# Designing a minibinder for a Bacillales universal stress protein

The target is a universal stress protein from Bacillales.

Target sequence: MFKKILVAIDGSEMSDKALEAALSIAKEQGAKVSLLHVGKEVVVPPYMVGEMVYISREYDIDFDEAMKKEGEELLGQAKAKAEKQGIETETIYVKGDPARQIVEQAEENGYQLIVIGSRGLSGFKELMLGSVSHKVSQLANCPVLIVK

Starting binder sequence: EDLDKFEFTLFFRGKDDTLLIYVRPSDDEGKKFTVFVFYFDPDGNPTVHEFEADSISEVLDIIEDSIIFFRRKQ

All structures and binding effects described here come from computation rather than experiment.

1. The first candidate changes binder Thr9 to Met and Leu10 to Glu, which is expected to weaken the complex greatly. In the starting design, both lie in the first strand: Thr9 forms a backbone hydrogen bond with target Ile146, and Leu10 rests against target Pro143 and Leu145. The candidate has no reliable modelled placement. A charge on this nonpolar patch is a plausible cause, though Met9 may contribute. The starting sequence remains the working design, the best so far and the basis for the next candidate.

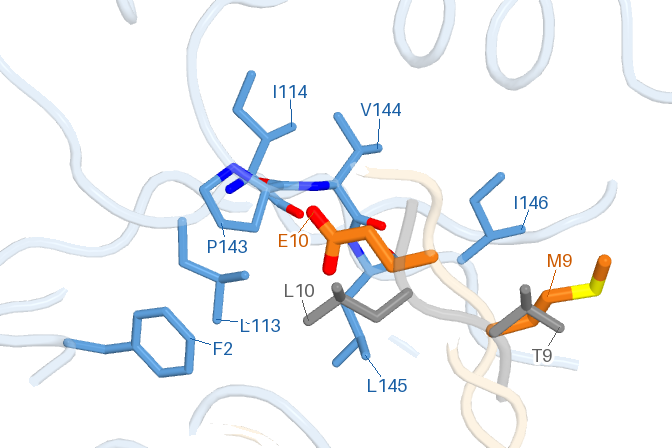
Thr9 to Met and Leu10 to Glu, overlaid on the earlier pose near target Pro143, Leu145 and Ile146, with old side chains gray, new ones orange and target residues blue. Only one of the repeated predictions is pictured each time, with dashes for its possible hydrogen bonds; a bond that most other predictions lack is treated as absent in the text.

2. According to the prediction, changing Phe12 to Tyr and Ile56 to Leu makes the binder better at holding the target. In the strand, Tyr12 keeps the old ring's contacts with target Cys142 and Pro143. In the binder's helix, Ile56 meets only target Glu28, whereas Leu56 also reaches Ser24 and Ile25. Leucine branches farther from the backbone and may fit this target helix better, although the two effects cannot be separated. Both mutations enter the working design.

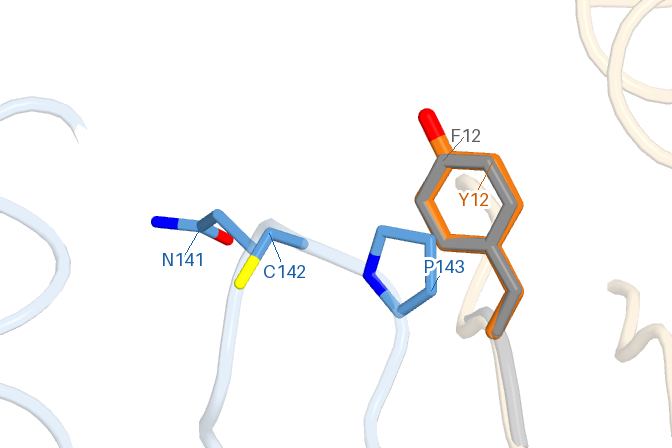
Phe12 to Tyr beside target Asn141, Cys142 and Pro143.

3. The variant with Tyr12 to Asn and Leu60 to Val is predicted to perform far worse than the working design. Asn12 still touches target Pro143 but loses Cys142. Leu60, in the binder's helix, spans target Ile25, Glu28 and Gln29, while Val60 reaches only Gln29. Both replacements are smaller and probably leave nonpolar surface uncovered. Neither is kept.

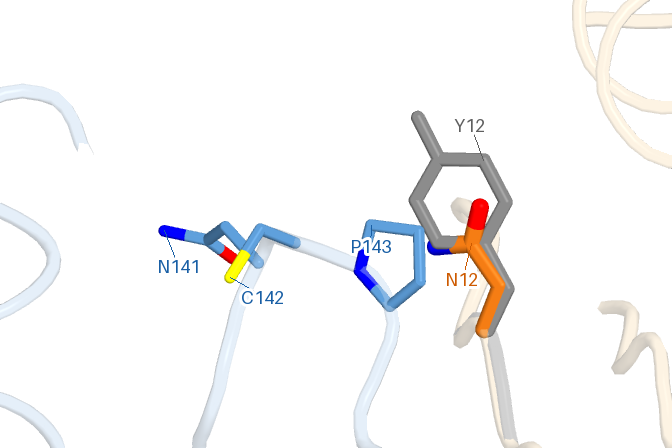
Tyr12 to Asn beside target Asn141, Cys142 and Pro143.

4. Changing Leu10 to Met and Phe11 to Gln is expected to weaken the complex. Met10 preserves leucine's contacts with target Pro143 and Leu145. Gln11 keeps the backbone hydrogen bond to target Val144 and the contact with Ser137, but loses Ile146. A polar amide may suit this site less than a hydrophobic ring, or methionine's flexibility may carry a cost. The working design stands.

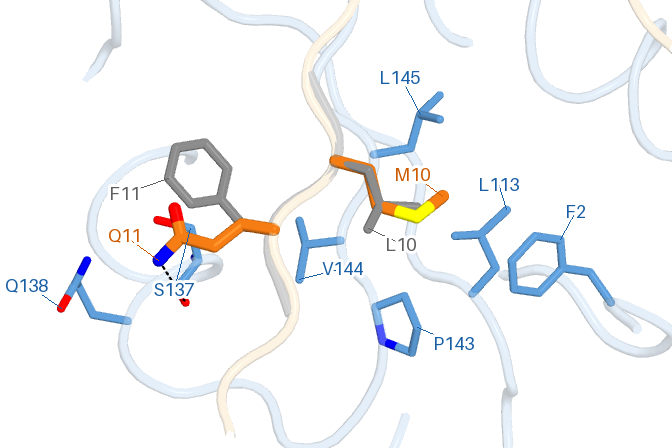
Leu10 to Met and Phe11 to Gln near target Ser137, Pro143, Val144 and Leu145.

5. With Ile67 to Tyr and Arg71 to Trp, both in the helix, the binder is predicted to be much worse at holding the target. Ile67 lies against target Met1 and Phe2, whereas Tyr67 touches Met1 and Pro143 and leaves Phe2. Arg71 only grazes Met1, and Trp71 finds no lasting contact. The tyrosine ring may be too bulky to settle against Phe2. Both mutations are discarded.

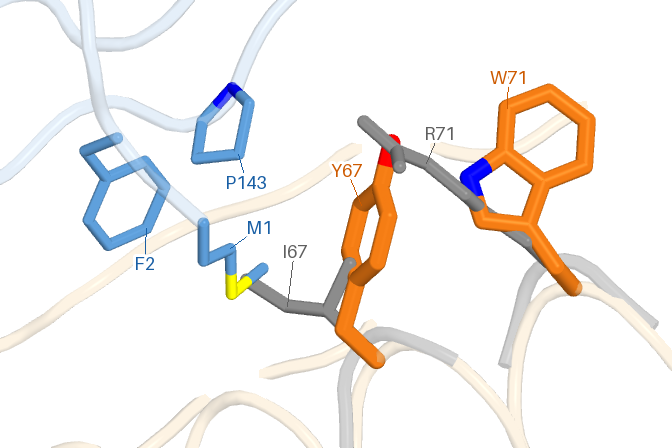
Ile67 to Tyr and Arg71 to Trp near target Met1, Phe2 and Pro143.

6. The candidate carrying Leu3 to Met and Leu60 to Gln performs far worse than the working design in the prediction. It adopts no dependable bound position, so its contacts cannot be read. Leu3, in a loop, only brushes target Ser24, while Leu60 covers target Ile25, Glu28 and Gln29. Making that more involved side chain polar is the likelier cause. Neither change is retained.

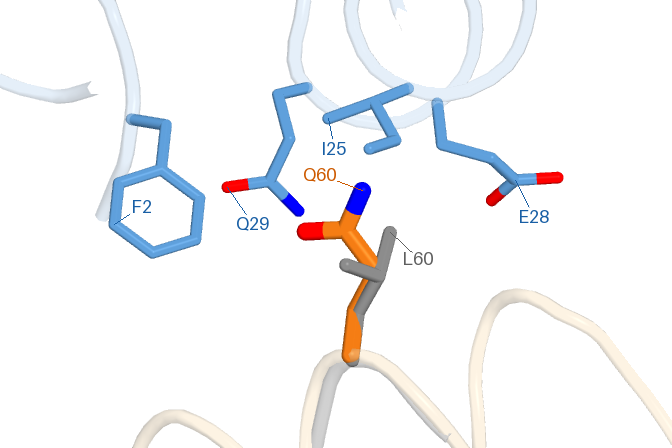
Leu60 to Gln, overlaid on the earlier pose near target Ile25, Glu28 and Gln29.

7. Changing Glu1 to Ser and Phe8 to Ala is expected to strengthen the complex. The binder's terminal Glu1 has no steady partner, and Ser1 lightly touches target Ser24. Despite losing its ring, strand position 8 still meets target Leu145 and Val147, while binder Leu10 loses its contact with Leu145. These contacts do not readily explain the gain. A methyl group may let the strand settle more comfortably, or removing the glutamate's charge may help. Both mutations join the working design.

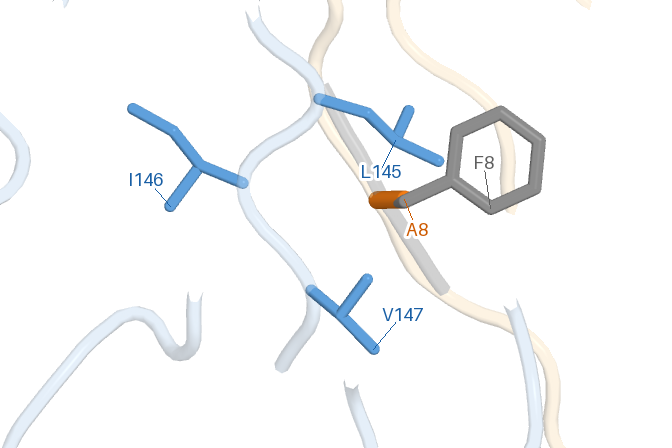
Phe8 to Ala beside target Leu145, Ile146 and Val147.

8. According to the prediction, Phe11 to Ile with Asp17 to Asn leaves the binder no better or worse at holding the target. Ile11 retains the contact with target Ser137 and the backbone bond to Val144 but loses Ile146, while binder Arg13 gains contact with target Gln138. Loop position 17 has no stable target contact in either form. Isoleucine is hydrophobic and favors strands, which may explain its tolerance. The working design is unchanged.

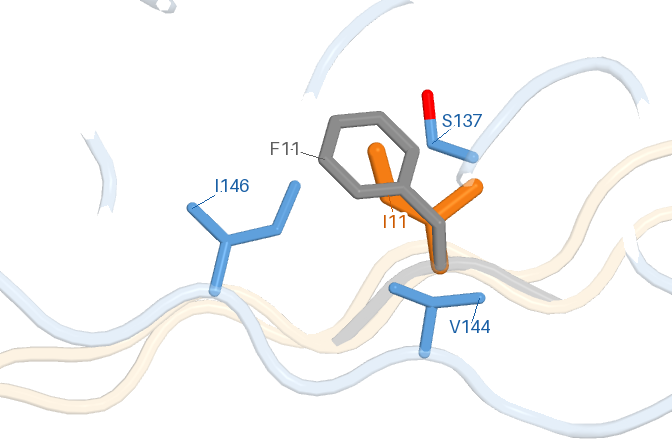
Phe11 to Ile beside target Ser137, Val144 and Ile146.

9. The variant with Phe6 to Met and Ile67 to Phe is predicted to perform worse than the working design. In the binder's opening loop, Phe6 sits against target Ala21, which Met6 scarcely reaches. Phe67 keeps target Met1 and Pro143 but loses Phe2, and binder Ile68 loses Met1. Both rings tried at position 67 give up Phe2, suggesting a poor fit, though the looser contact at position 6 may also matter. The candidate is set aside.

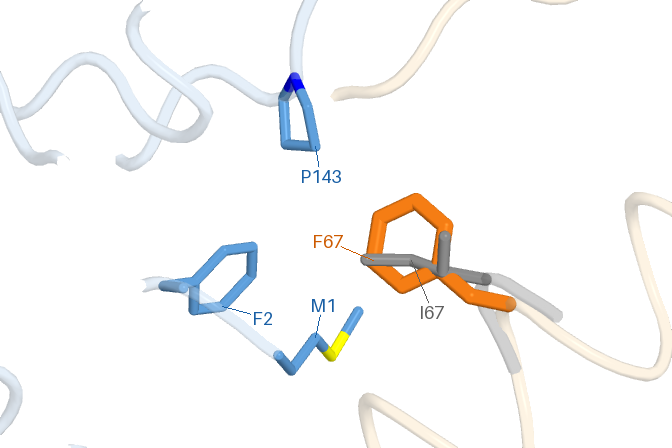
Ile67 to Phe beside target Met1, Phe2 and Pro143.

10. Pairing Phe11 to Ile with Gly30 to Ile is expected to leave the complex about as stable as before. Ile11 again keeps target Ser137 and Val144 without Ile146, and binder Arg13 again meets target Gln138. Loop position 30 has no steady target contact, so its added bulk apparently buys nothing. Neither mutation is adopted.

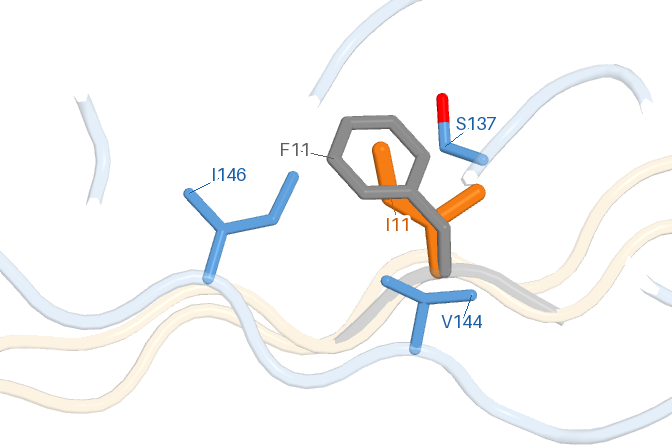
Phe11 to Ile with target Ser137, Val144 and Ile146.

11. With Phe11 to Ile and Lys15 to Gly, the binder's predicted hold on the target is essentially the same. Here Ile11 preserves all of phenylalanine's partners, including target Ile146, and binder Arg13 adds target Gln138. Loop position 15 stays off the interface. Since the outcome is similar with or without the Ile146 contact, that contact alone seems not to be decisive. The working design stays.

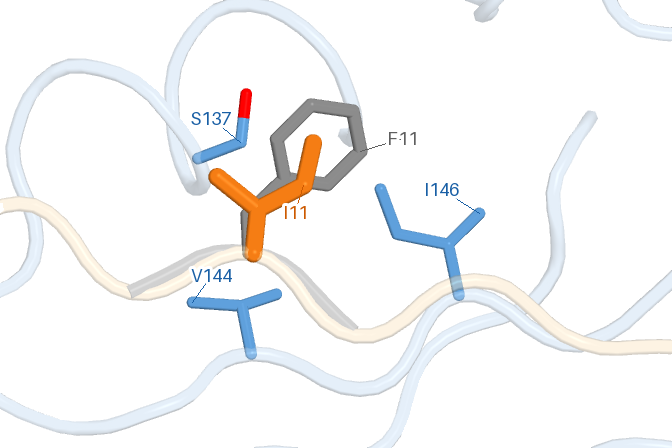
Phe11 to Ile near target Ser137, Val144 and Ile146.

12. The Phe11 to Ile and Phe69 to Tyr variant is computed to perform on par with the working design. Ile11 maintains the contacts with target Ser137, Val144 and Ile146, and binder Arg13 picks up target Gln138. Helix position 69 does not engage the target with either ring, so the new hydroxyl has no evident partner there. Nothing is carried forward.

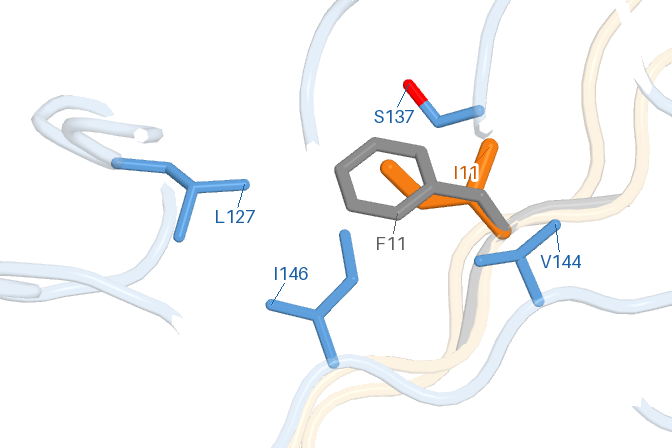
Phe11 to Ile among target Leu127, Ser137, Val144 and Ile146.

13. Combining Phe11 to Ile with Val59 to Ile is expected to leave the complex's strength roughly unchanged. Ile11 holds target Ser137 and Val144 but not Ile146, and the contact between binder Arg13 and target Gln138 recurs. Although helix position 59 adjoins Leu60, neither of its side chains steadily touches the target. The working design is retained.

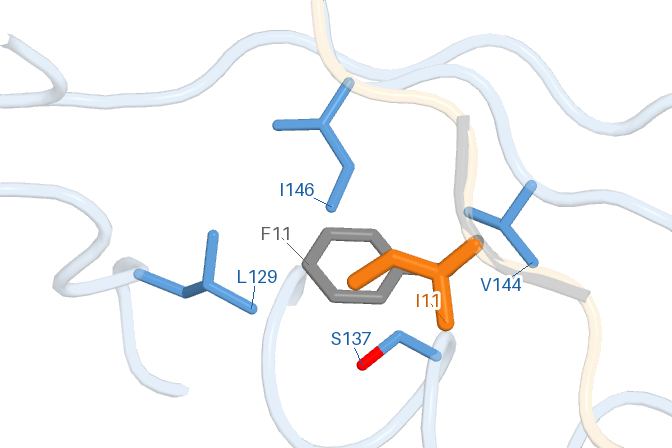
Phe11 to Ile among target Leu129, Ser137, Val144 and Ile146.

14. According to the prediction, Phe11 to Ile with Ile62 to Val neither tightens nor loosens the binder's hold appreciably. Ile11 keeps target Ser137, Val144 and Ile146, while helix position 62 remains outside the interface. Binder Arg13 gains target Gln138, as in every Ile11 candidate, with no apparent net benefit. Phe11 and Ile62 remain in the working design.

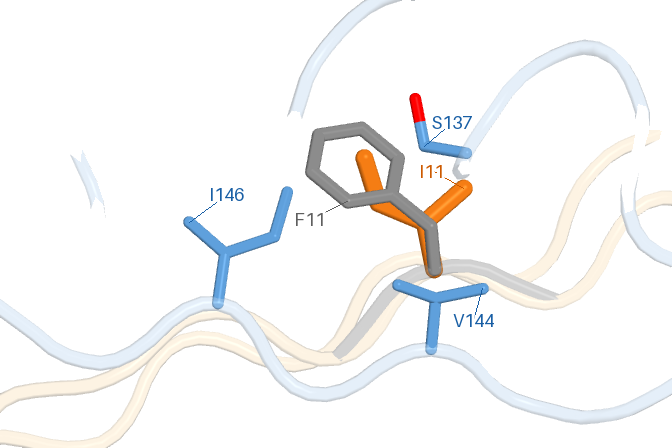
Phe11 to Ile next to target Ser137, Val144 and Ile146.

15. The variant with Leu60 to Ala and Ile67 to Tyr is predicted to perform far worse than the working design. No trustworthy bound arrangement emerges. Alanine is probably too short to replace leucine across target Ile25, Glu28 and Gln29, and tyrosine displaces an isoleucine that meets target Met1, Phe2 and Pro143. Disturbing both helix sites may compound the damage. Both changes are dropped.

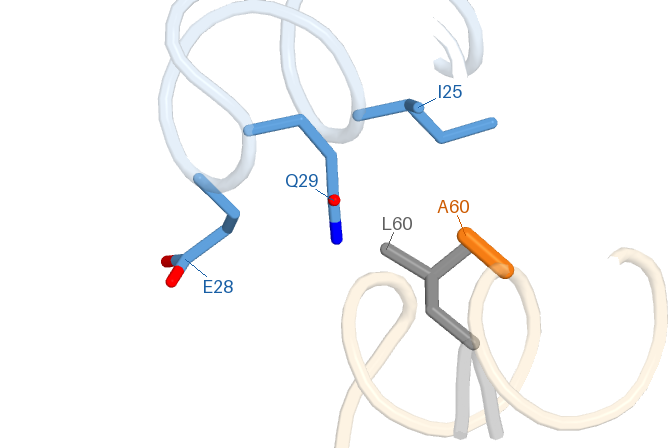
Leu60 to Ala beside target Ile25, Glu28 and Gln29.

16. Changing Leu10 to Ile and Phe11 to Tyr is expected to weaken the complex. Position 10 trades target Pro143 for Leu145. Tyr11 keeps target Ser137 and the backbone bond to Val144 but loses Ile146. Ile11 sometimes loses that contact without penalty, so the added hydroxyl or the altered branching at position 10 is a likelier explanation. The working design stands.

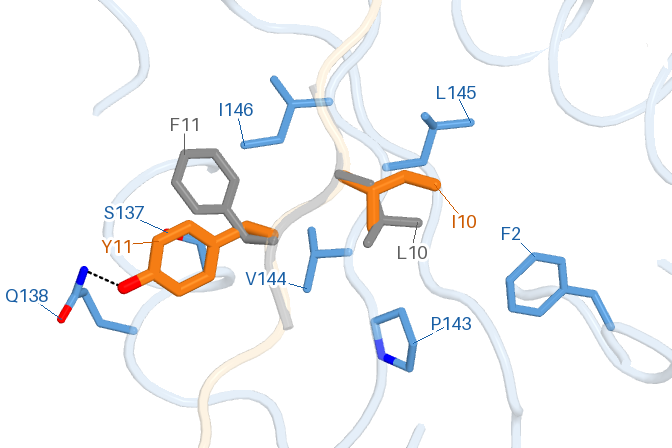
Leu10 to Ile and Phe11 to Tyr near target Ser137, Pro143, Leu145 and Ile146.

The best design overall is candidate 7, carrying Glu1 to Ser, Phe8 to Ala, Phe12 to Tyr and Ile56 to Leu. It is predicted to bind far better than the starting design, with a confidently modelled interface.

Final binder sequence: SDLDKFEATLFYRGKDDTLLIYVRPSDDEGKKFTVFVFYFDPDGNPTVHEFEADSLSEVLDIIEDSIIFFRRKQ

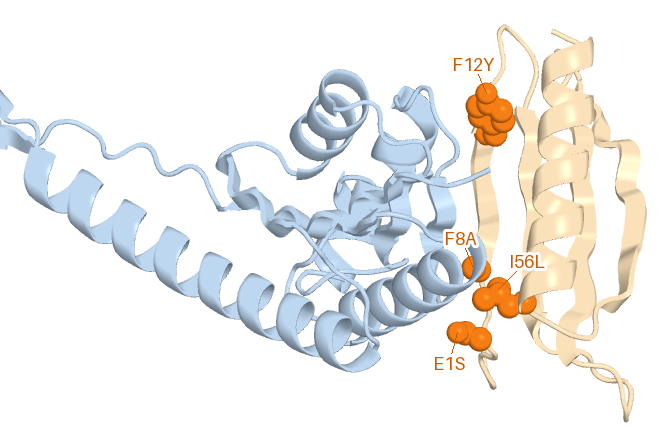
The whole final complex, with the target pale blue, the binder pale orange and side chains that differ from the start shown as orange spheres.

For this target, the predictions favor a binder strand paired with the target's last strand, supported by a hydrophobic helix face. Binder Glu7, Thr9 and Phe11 make backbone hydrogen bonds to target Lys148, Ile146 and Val144, and Arg13 hydrogen-bonds to target Gln138, Leu139 and Asn141. Beside them, the favored binder side chains are phenylalanine at 6, a small alanine at 8, leucine at 10, phenylalanine or isoleucine at 11, and an aromatic ring at 12 over target Cys142 and Pro143.

On the binder's helix, the predictions favor leucines at 56 and 60 against the target helix from Ser24 to Gln29. Binder Ile63, Glu64, Ile67 and Ile68 cover the target's Met1 and Phe2.

The substitutions to avoid appear to be a charge at binder position 10, polar groups at 11, a small polar residue at 12, shorter or polar side chains at 60, and rings at 67. Each was tested alongside another mutation, so these individual preferences remain inferences.